# Mutating a nanobody against a ferric uptake regulator

The target is a Fur family transcriptional regulator (ferric uptake regulator) from Lishizhenia, possibly just one domain of it. Its site combines helices bearing hydrophobic side chains with nearby strands and loops rich in acidic residues.

Target: MQHCCKFMDIFSKKNIRPTTFRKEIVSIFEAKDHAITTKEIEEALGKHDRITLYRTLKLFIENGVIHEITLPNEEKTYALCEEECADGEHQHEHLHFKCEVCERIYCIELPQAPQFDLKNFIVKSMEINLRGICDHCN

Starting nanobody (VHH): EVQLVESGGGLVQTGGSLRLSCTASGSPLYRGYMGWYRQVPGTQYELVAGIRRYRGLKYEDSVKGRFTISRDNAKNTLYLQMNSLKPEDTGMYYCAGSESLLEDESWGQGTQVTVSS

Co-folded model of the target and the binder:
């Protein structure tokens, strides 16, 4: 029985043609443990074509490499997506945590989804946003 | 390239426990993505549990609350504690991971877990 090769590098997995620029963008995201803004990406890149950057971010969002995080009264940020090996029907719950000290936004996977007793309501999705003090600032 | 060796599989009765180990060589585990995958005969591979780069543990729904993934960076070893085992947990369990999304994942040869009724 041959082992499946579907756990290839991110570009092969997402059917995206690798380029030096696209690799650099992934590396910038991998170096951070928190969500980052377009400005932070530009600062890490230095010299770059802004149109090419925005097209790359759009491509990565559309193909599930990164996702956009929009919290109330906060600037848009981006973070790497979680990867799935198999097509699961279950939604995985995660939360966005805003640290009020360092102002970073973290994506945190929950070990178990919160459960609610909502009579006659059908919950189809859940987004959890928290504010507080992160582990680095505590 | 990371080389991965799994151990700790075996035969256990329903309700029992096993602890799987995955020792890496060639590169440190703590800088990358690591996970446990399983394959029940006649099915596709599924992620059982994973440790993401910096934060966040991920568990397949059917194992939440029963399985615990952990990592010992000093021993370069990834663990899967499996409690309250059920016959449907039977399968070949593989450790897999990489240092970067830009690299292919390395896989171990697997360790068999068999849960008898």
């Amino acid at each position: 029985m041959q082992h499946c090769c579907k756990f290839m590098d991110i570009f092969s997995k997402k059917n995206i043609r690798p380029t030096t620029f696209r690799k650099e963008i992934v590396s910038i995201f991998e170096a951070k443990d928190h969500a980052i803004t377009t400005k932070e990406i530009e600062e890490a890149l230095g010299k770059h074509d802004r149109i090419t950057l925005y097209r790359t971010l759009k491509l990565f969002i559309e193909n599930g490499v990164i996702h956009e995080i929009t919290l109330p009264n906060e600037e848009k940020t981006y973070a790497l997506c979680e990867e799935e090996c198999a097509d699961g029907e279950h939604q995985h719950e995660h939360l966005h945590f805003k640290c009020e000290v360092c102002e970073r936004i973290y994506c945190i996977e929950l070990p178990q989804a919160p459960q609610f007793d909502l009579k006659n309501f059908i919950v189809k999705s859940m987004e959890i946003n928290l504010r507080g003090i992160c582990d680095h600032c505590n | 390239e990371v080389q991965l060796v799994e151990s700790g599989g075996g035969l256990v009765q329903t309700g029992g426990s096993l602890r799987l180990s995955c020792t890496a060589s060639g590169s440190p585990l703590y800088r990358g993505y690591m996970g446990w995958y399983r394959q029940v005969p006649g099915t596709q591979y599924e992620l059982v549990a994973g440790i993401r780069r910096y934060r966040g543990l991920k568990y397949e729904d059917s194992v939440k609350g029963r399985f615990t993934i952990s990592r010992d960076n000093a021993k370069n070893t990834l663990y899967l504690q499996m409690n309250s085992l059920k016959p449907e947990d039977t399968g070949m369990y593989y450790c897999a991971g990489s240092e970067s999304l830009l690299e292919d994942e390395s896989w171990g040869q697997g360790t068999q877990v068999t849960v008898s009724s």

Every structure and effect described here was predicted, and none was measured. Numbering is sequential along each chain, not by an antibody scheme. Residues belong to the nanobody unless assigned to the target. Each design was compared with the baseline, the best design up to that point.

## R52K + S98R

R52 in CDR2 formed a salt bridge with target E82, while S98 in CDR3 had no steady contact. The design ranked far better and became the baseline.

K52 bridged to both target E82 and E109, and R98 hydrogen-bonded to the backbone of target M8. Elsewhere, Y33 and Y54 gained hydrogen bonds. Long, positive side chains plausibly suited this acidic surface, though neither mutation was tested alone.

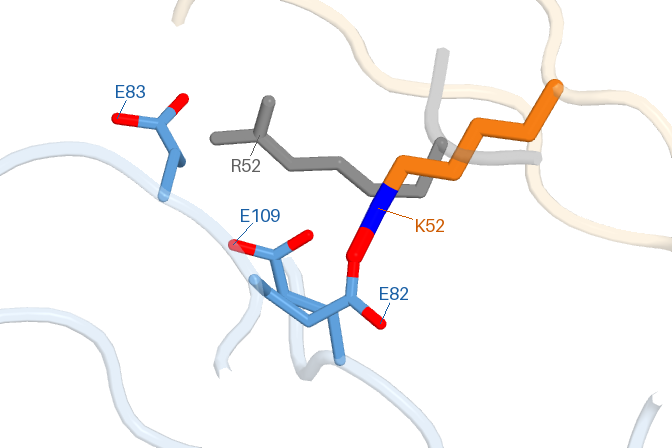
R52K beside target E82, E83 and E109, with the old side chain gray, the new one orange and target residues blue. These views use one predicted model apiece and draw its polar contacts as dashes; the text goes by what most predictions agree on, which may be fewer bonds.

## Y54H + E105T

Y54 lay against target A31, K32 and D33, hydrogen-bonding to the backbone of the first. E105 in CDR3 touched target F7 and paired with its backbone. The ranking barely moved, so the baseline stayed.

H54 bonded to the backbone of target E30 instead, and T105 kept the F7 contacts. Backbone pairing needs no particular side chain, which may explain the tolerance.

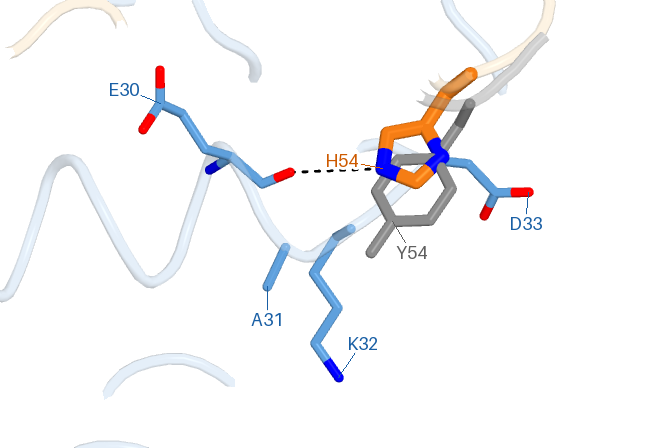
Y54H beside target E30, A31, K32 and D33.

## L102Q + E105V

L102 in CDR3 nestled against target F11, K23 and V26, and E105 adjoined target F7. This pair underperformed badly in silico.

V105 retained its contacts, and Q102 even added hydrogen bonds to target K23 and S27. However, the pose shifted, breaking the K52 bridge to target E82. A polar amide may have been a poor substitute in this largely hydrophobic spot.

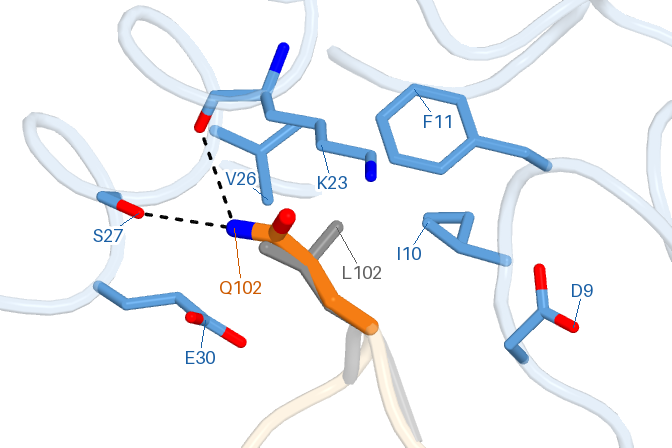
L102Q among target F11, K23, V26 and S27.

## Y54G + R98Y + E103S

Y54 covered target A31 through D33, R98 bonded to target M8, and E103 only grazed target M8 and D9. The mutations were predicted to impair binding severely.

G54 lost steady contact, Y98 leaned on target F7, and S103 remained peripheral. The nanobody repositioned, perhaps because it lacked both the ring at 54 and the arginine's backbone bond.

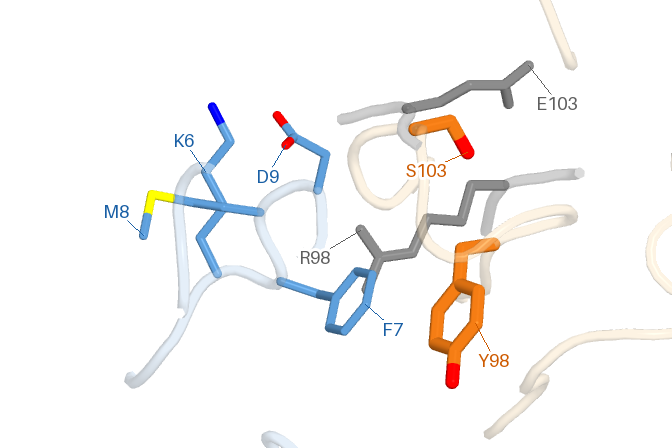
R98Y and E103S near target K6, F7, M8 and D9.

## R55G + L57I + R98D

R55 in CDR2 formed salt bridges with target D33 and D135 and touched target Y106 and H136. L57 had no steady partner, and R98 held the target M8 backbone. The design ranked far worse.

In the altered pose, neither G55 nor I57 engaged the target, and D98 sat near target E83, a like charge. Removing two positive charges and adding a negative one probably clashed with the acidic site.

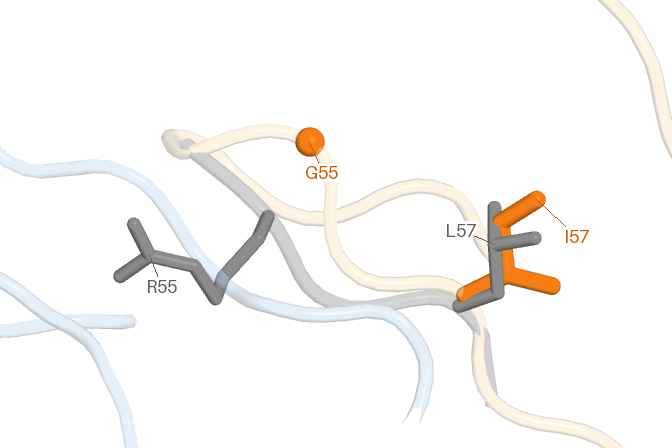
R55G and L57I, with the old binder laid onto the new pose and no target residue close enough to draw.

## Y54S + L101I + D104E

Y54 rested on target A31 through D33. In CDR3, L101 contacted target I10, E30 and L80, while D104 bonded to the backbone of target D9 despite their like charges. Together, the changes were expected to hurt.

I101 kept the leucine's contacts and added target V26. S54 disengaged, and E104 lost the hydrogen bond while staying near the like charge. Those losses seemed the likelier causes.

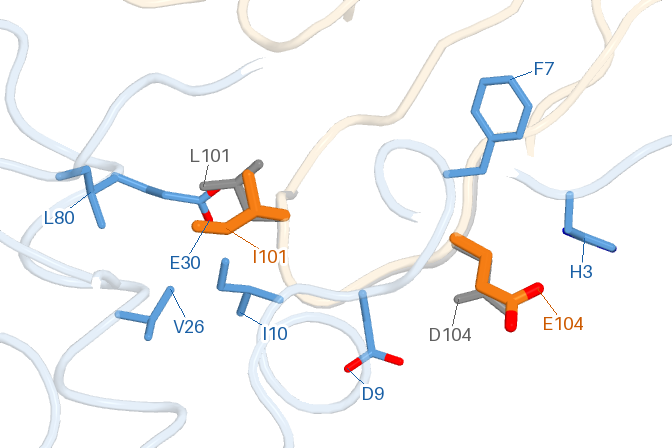
L101I and D104E near target D9, I10, V26, E30 and L80.

## Y33I + Y54W

Y33 in CDR1 hydrogen-bonded to target E30, and Y54 lay along target A31 through D33. The design performed about as well as the baseline in silico and was not adopted.

I33 made no steady contact, whereas W54 preserved the packing and bonded to the backbones of target E30 and K32. Either the Y33 bond was dispensable or tryptophan compensated for it.

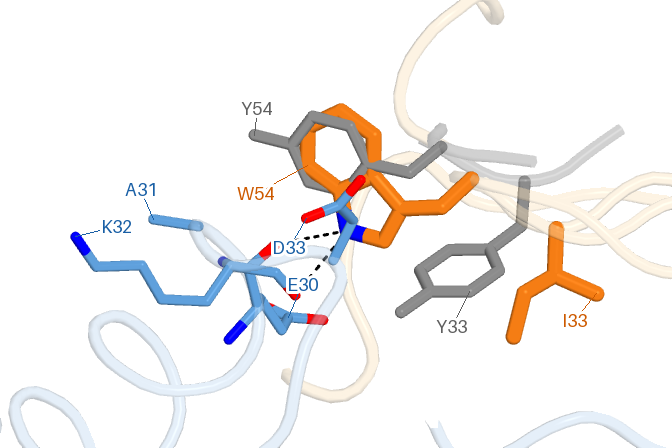
Y54W and Y33I near target E30, A31, K32 and D33.

## R98Y + L101V + D104S

R98 and D104 bonded to the target backbone at M8 and D9, respectively, and L101 reached target I10, E30 and L80. A large drop in ranking followed.

Both of those bonds vanished, though S104 touched target F7 and M8, and the shorter V101 no longer reached target L80. CDR3 probably lost too much support, and the pose moved.

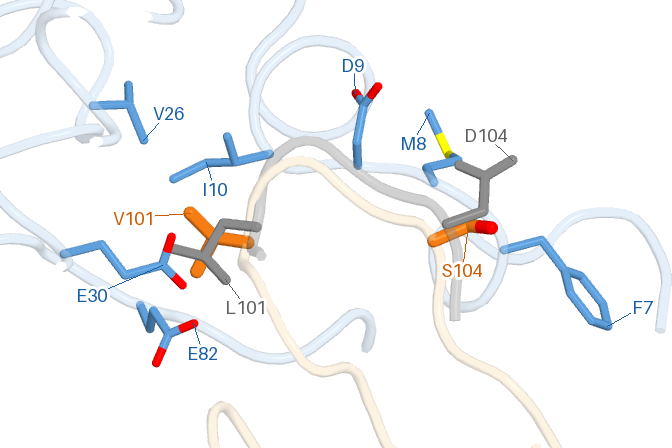
L101V and D104S near target F7, M8, D9, I10 and E30.

## R55S + R98K + E103S

R55 bridged target D33 and D135, R98 bonded to target M8, and E103 skimmed target M8 and D9. The combination was expected to hurt considerably.

K98 kept the backbone bond and added a salt bridge to target E83, but S55 and S103 had no steady partners and the pose changed. Losing the R55 network was a plausible cause, although lysine might also have been an imperfect replacement at 98.

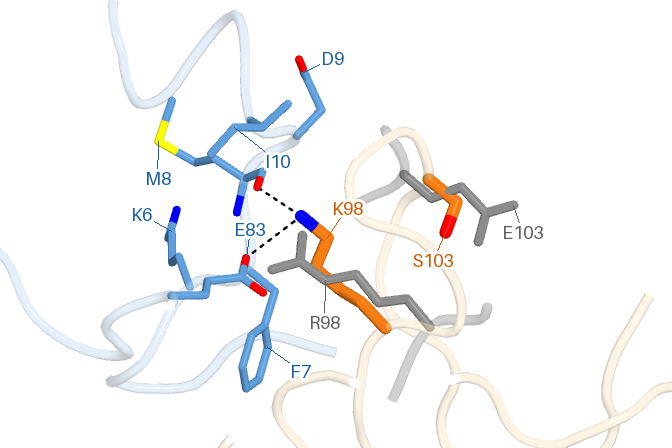
R98K and E103S near target F7, M8, D9 and E83.

## R53W + L102I

R53 in CDR2 merely brushed target E30, while L102 sat against target F11, K23 and V26. The result ranked far below the baseline.

W53 found no steady partner, I102 touched the same residues as leucine, and Y54 lost its bond to target A31. These modest contact changes did not explain so large a drop.

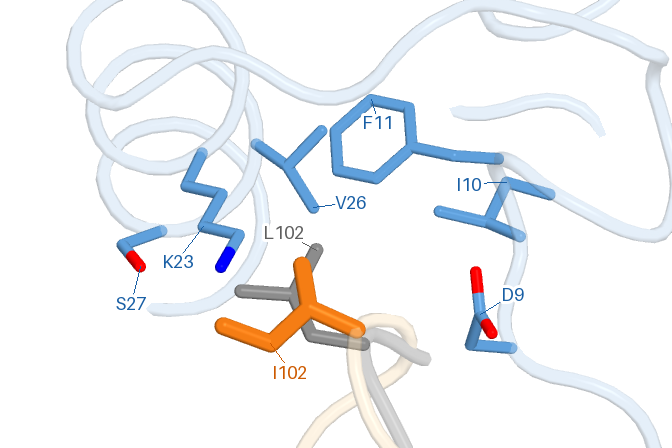
L102I among target F11, K23 and V26.

## Y33N + S100D + L102Y

Y33 and S100 both hydrogen-bonded to target E30, and L102 occupied the patch around target F11. The design fell far short in silico.

No reliable binding arrangement was predicted, so new contacts could not be assigned. Aspartate might have repelled target E30, and tyrosine might have crowded the leucine's place.

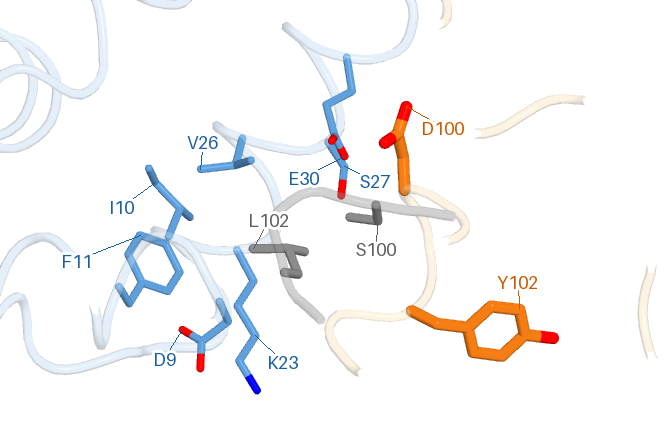
L102Y and S100D laid onto the earlier design's pose, near target F11, K23, V26 and E30.

## Y33W + L102F

Y33 bonded to target E30, and L102 touched target F11, K23 and V26. These larger rings were predicted to impair binding greatly.

W33 met target F7, and F102 spread onto target D9 and I10. The nanobody shifted and lost the K52 bridge to target E82, suggesting that extra bulk disturbed the wider fit.

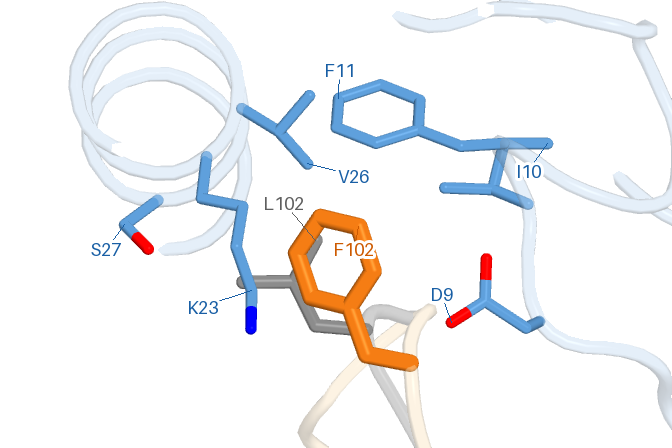
L102F among target D9, I10, F11, K23 and V26.

## Y54H + L101I + E105Q

Y54 contacted target A31 through D33, L101 contacted target I10, E30 and L80, and E105 paired with target F7. The design outperformed the baseline in silico and replaced it.

H54 touched only target D33, I101 added target V26, and Q105 gained a bond to the target K6 backbone. Y45 and A96 also gained packing on target C4 and F7, respectively. Y54H and L101I had appeared in designs that brought no gain, making E105Q an attractive explanation, but it was never isolated.

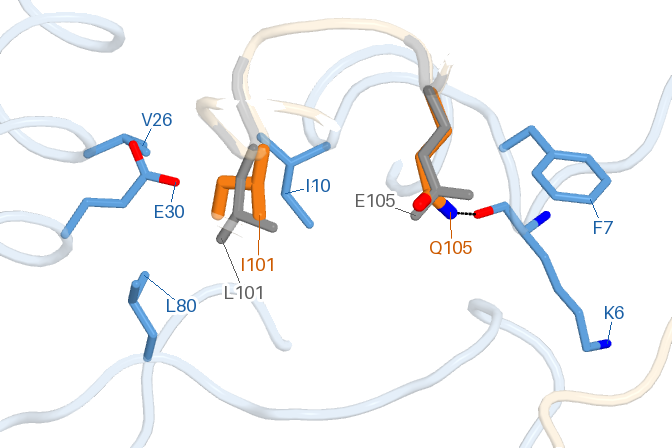
L101I and E105Q near target K6, F7, I10, V26, E30 and L80.

## A96L + L102S + D104R

A96 touched target F7, L102 met target F11, K23 and V26, and D104 bonded to target D9. Against the new baseline, this design ranked far worse.

L96 still met target F7, but S102 retained only target F11, and R104 formed no steady salt bridge with target D9. Lost hydrophobic packing and the missing backbone bond probably contributed.

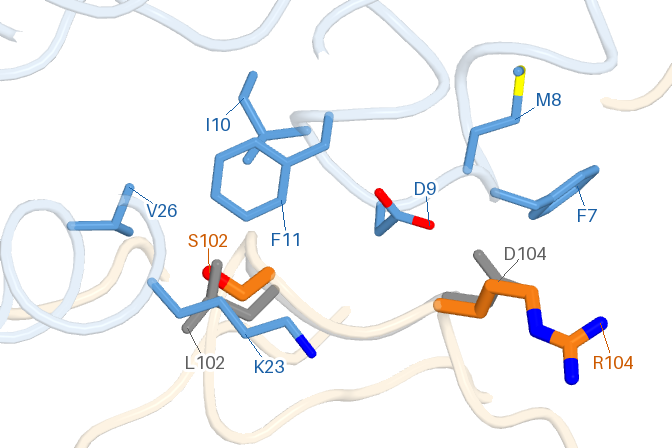
L102S and D104R near target D9, F11, K23 and V26.

## I101T + E103L

I101 packed against target I10, V26, E30 and L80, while E103 sat at the interface's edge. The mutations were predicted to impair binding.

T101 kept its backbone bonds but lost target V26 and L80, and L103 remained marginal. Threonine was probably too small and polar to fill the space.

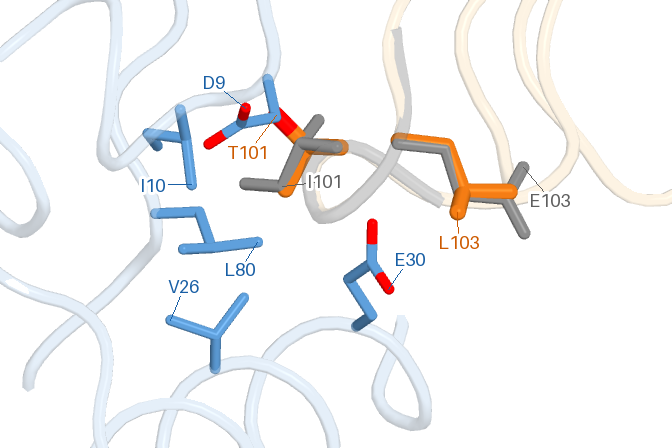
I101T and E103L near target D9, I10, V26, E30 and L80.

## The final design

The best design carried R52K + Y54H + S98R + L101I + E105Q. It ranked far better than the start, with a confidently predicted interface.

Final nanobody: EVQLVESGGGLVQTGGSLRLSCTASGSPLYRGYMGWYRQVPGTQYELVAGIKRHRGLKYEDSVKGRFTISRDNAKNTLYLQMNSLKPEDTGMYYCAGRESILEDQSWGQGTQVTVSS

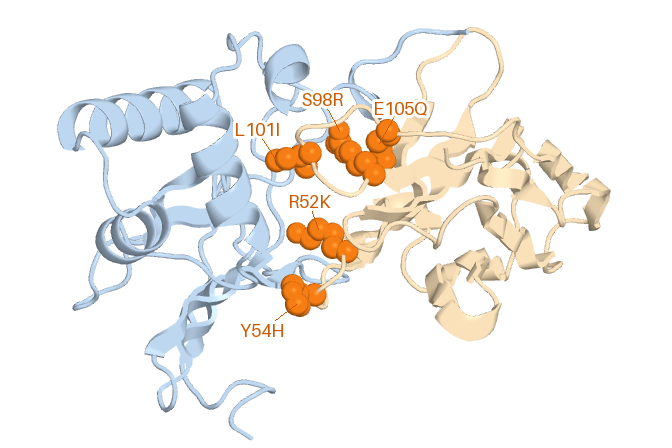
The final complex, with the target pale blue, the binder pale orange and side chains differing from the start as orange spheres.

## What this target wants

The predictions favored an aliphatic CDR3 core: isoleucine or leucine at 101 against target I10 and L80, and leucine at 102 against target F11, K23 and V26. Around it, R98, D104 and Q105 bonded to the target backbone, S100 bonded to target E30, and framework residues Y37, Y45 and W107 covered target F7. In CDR2, the favored pattern was positive charge at 52 and 55, facing target E82 and D135, with an aromatic ring at 54.

The predictions argued against shrinking 54, 55 or 101, or replacing R98, L102 or D104. Because mutations always came in combination, these preferences remain inferences.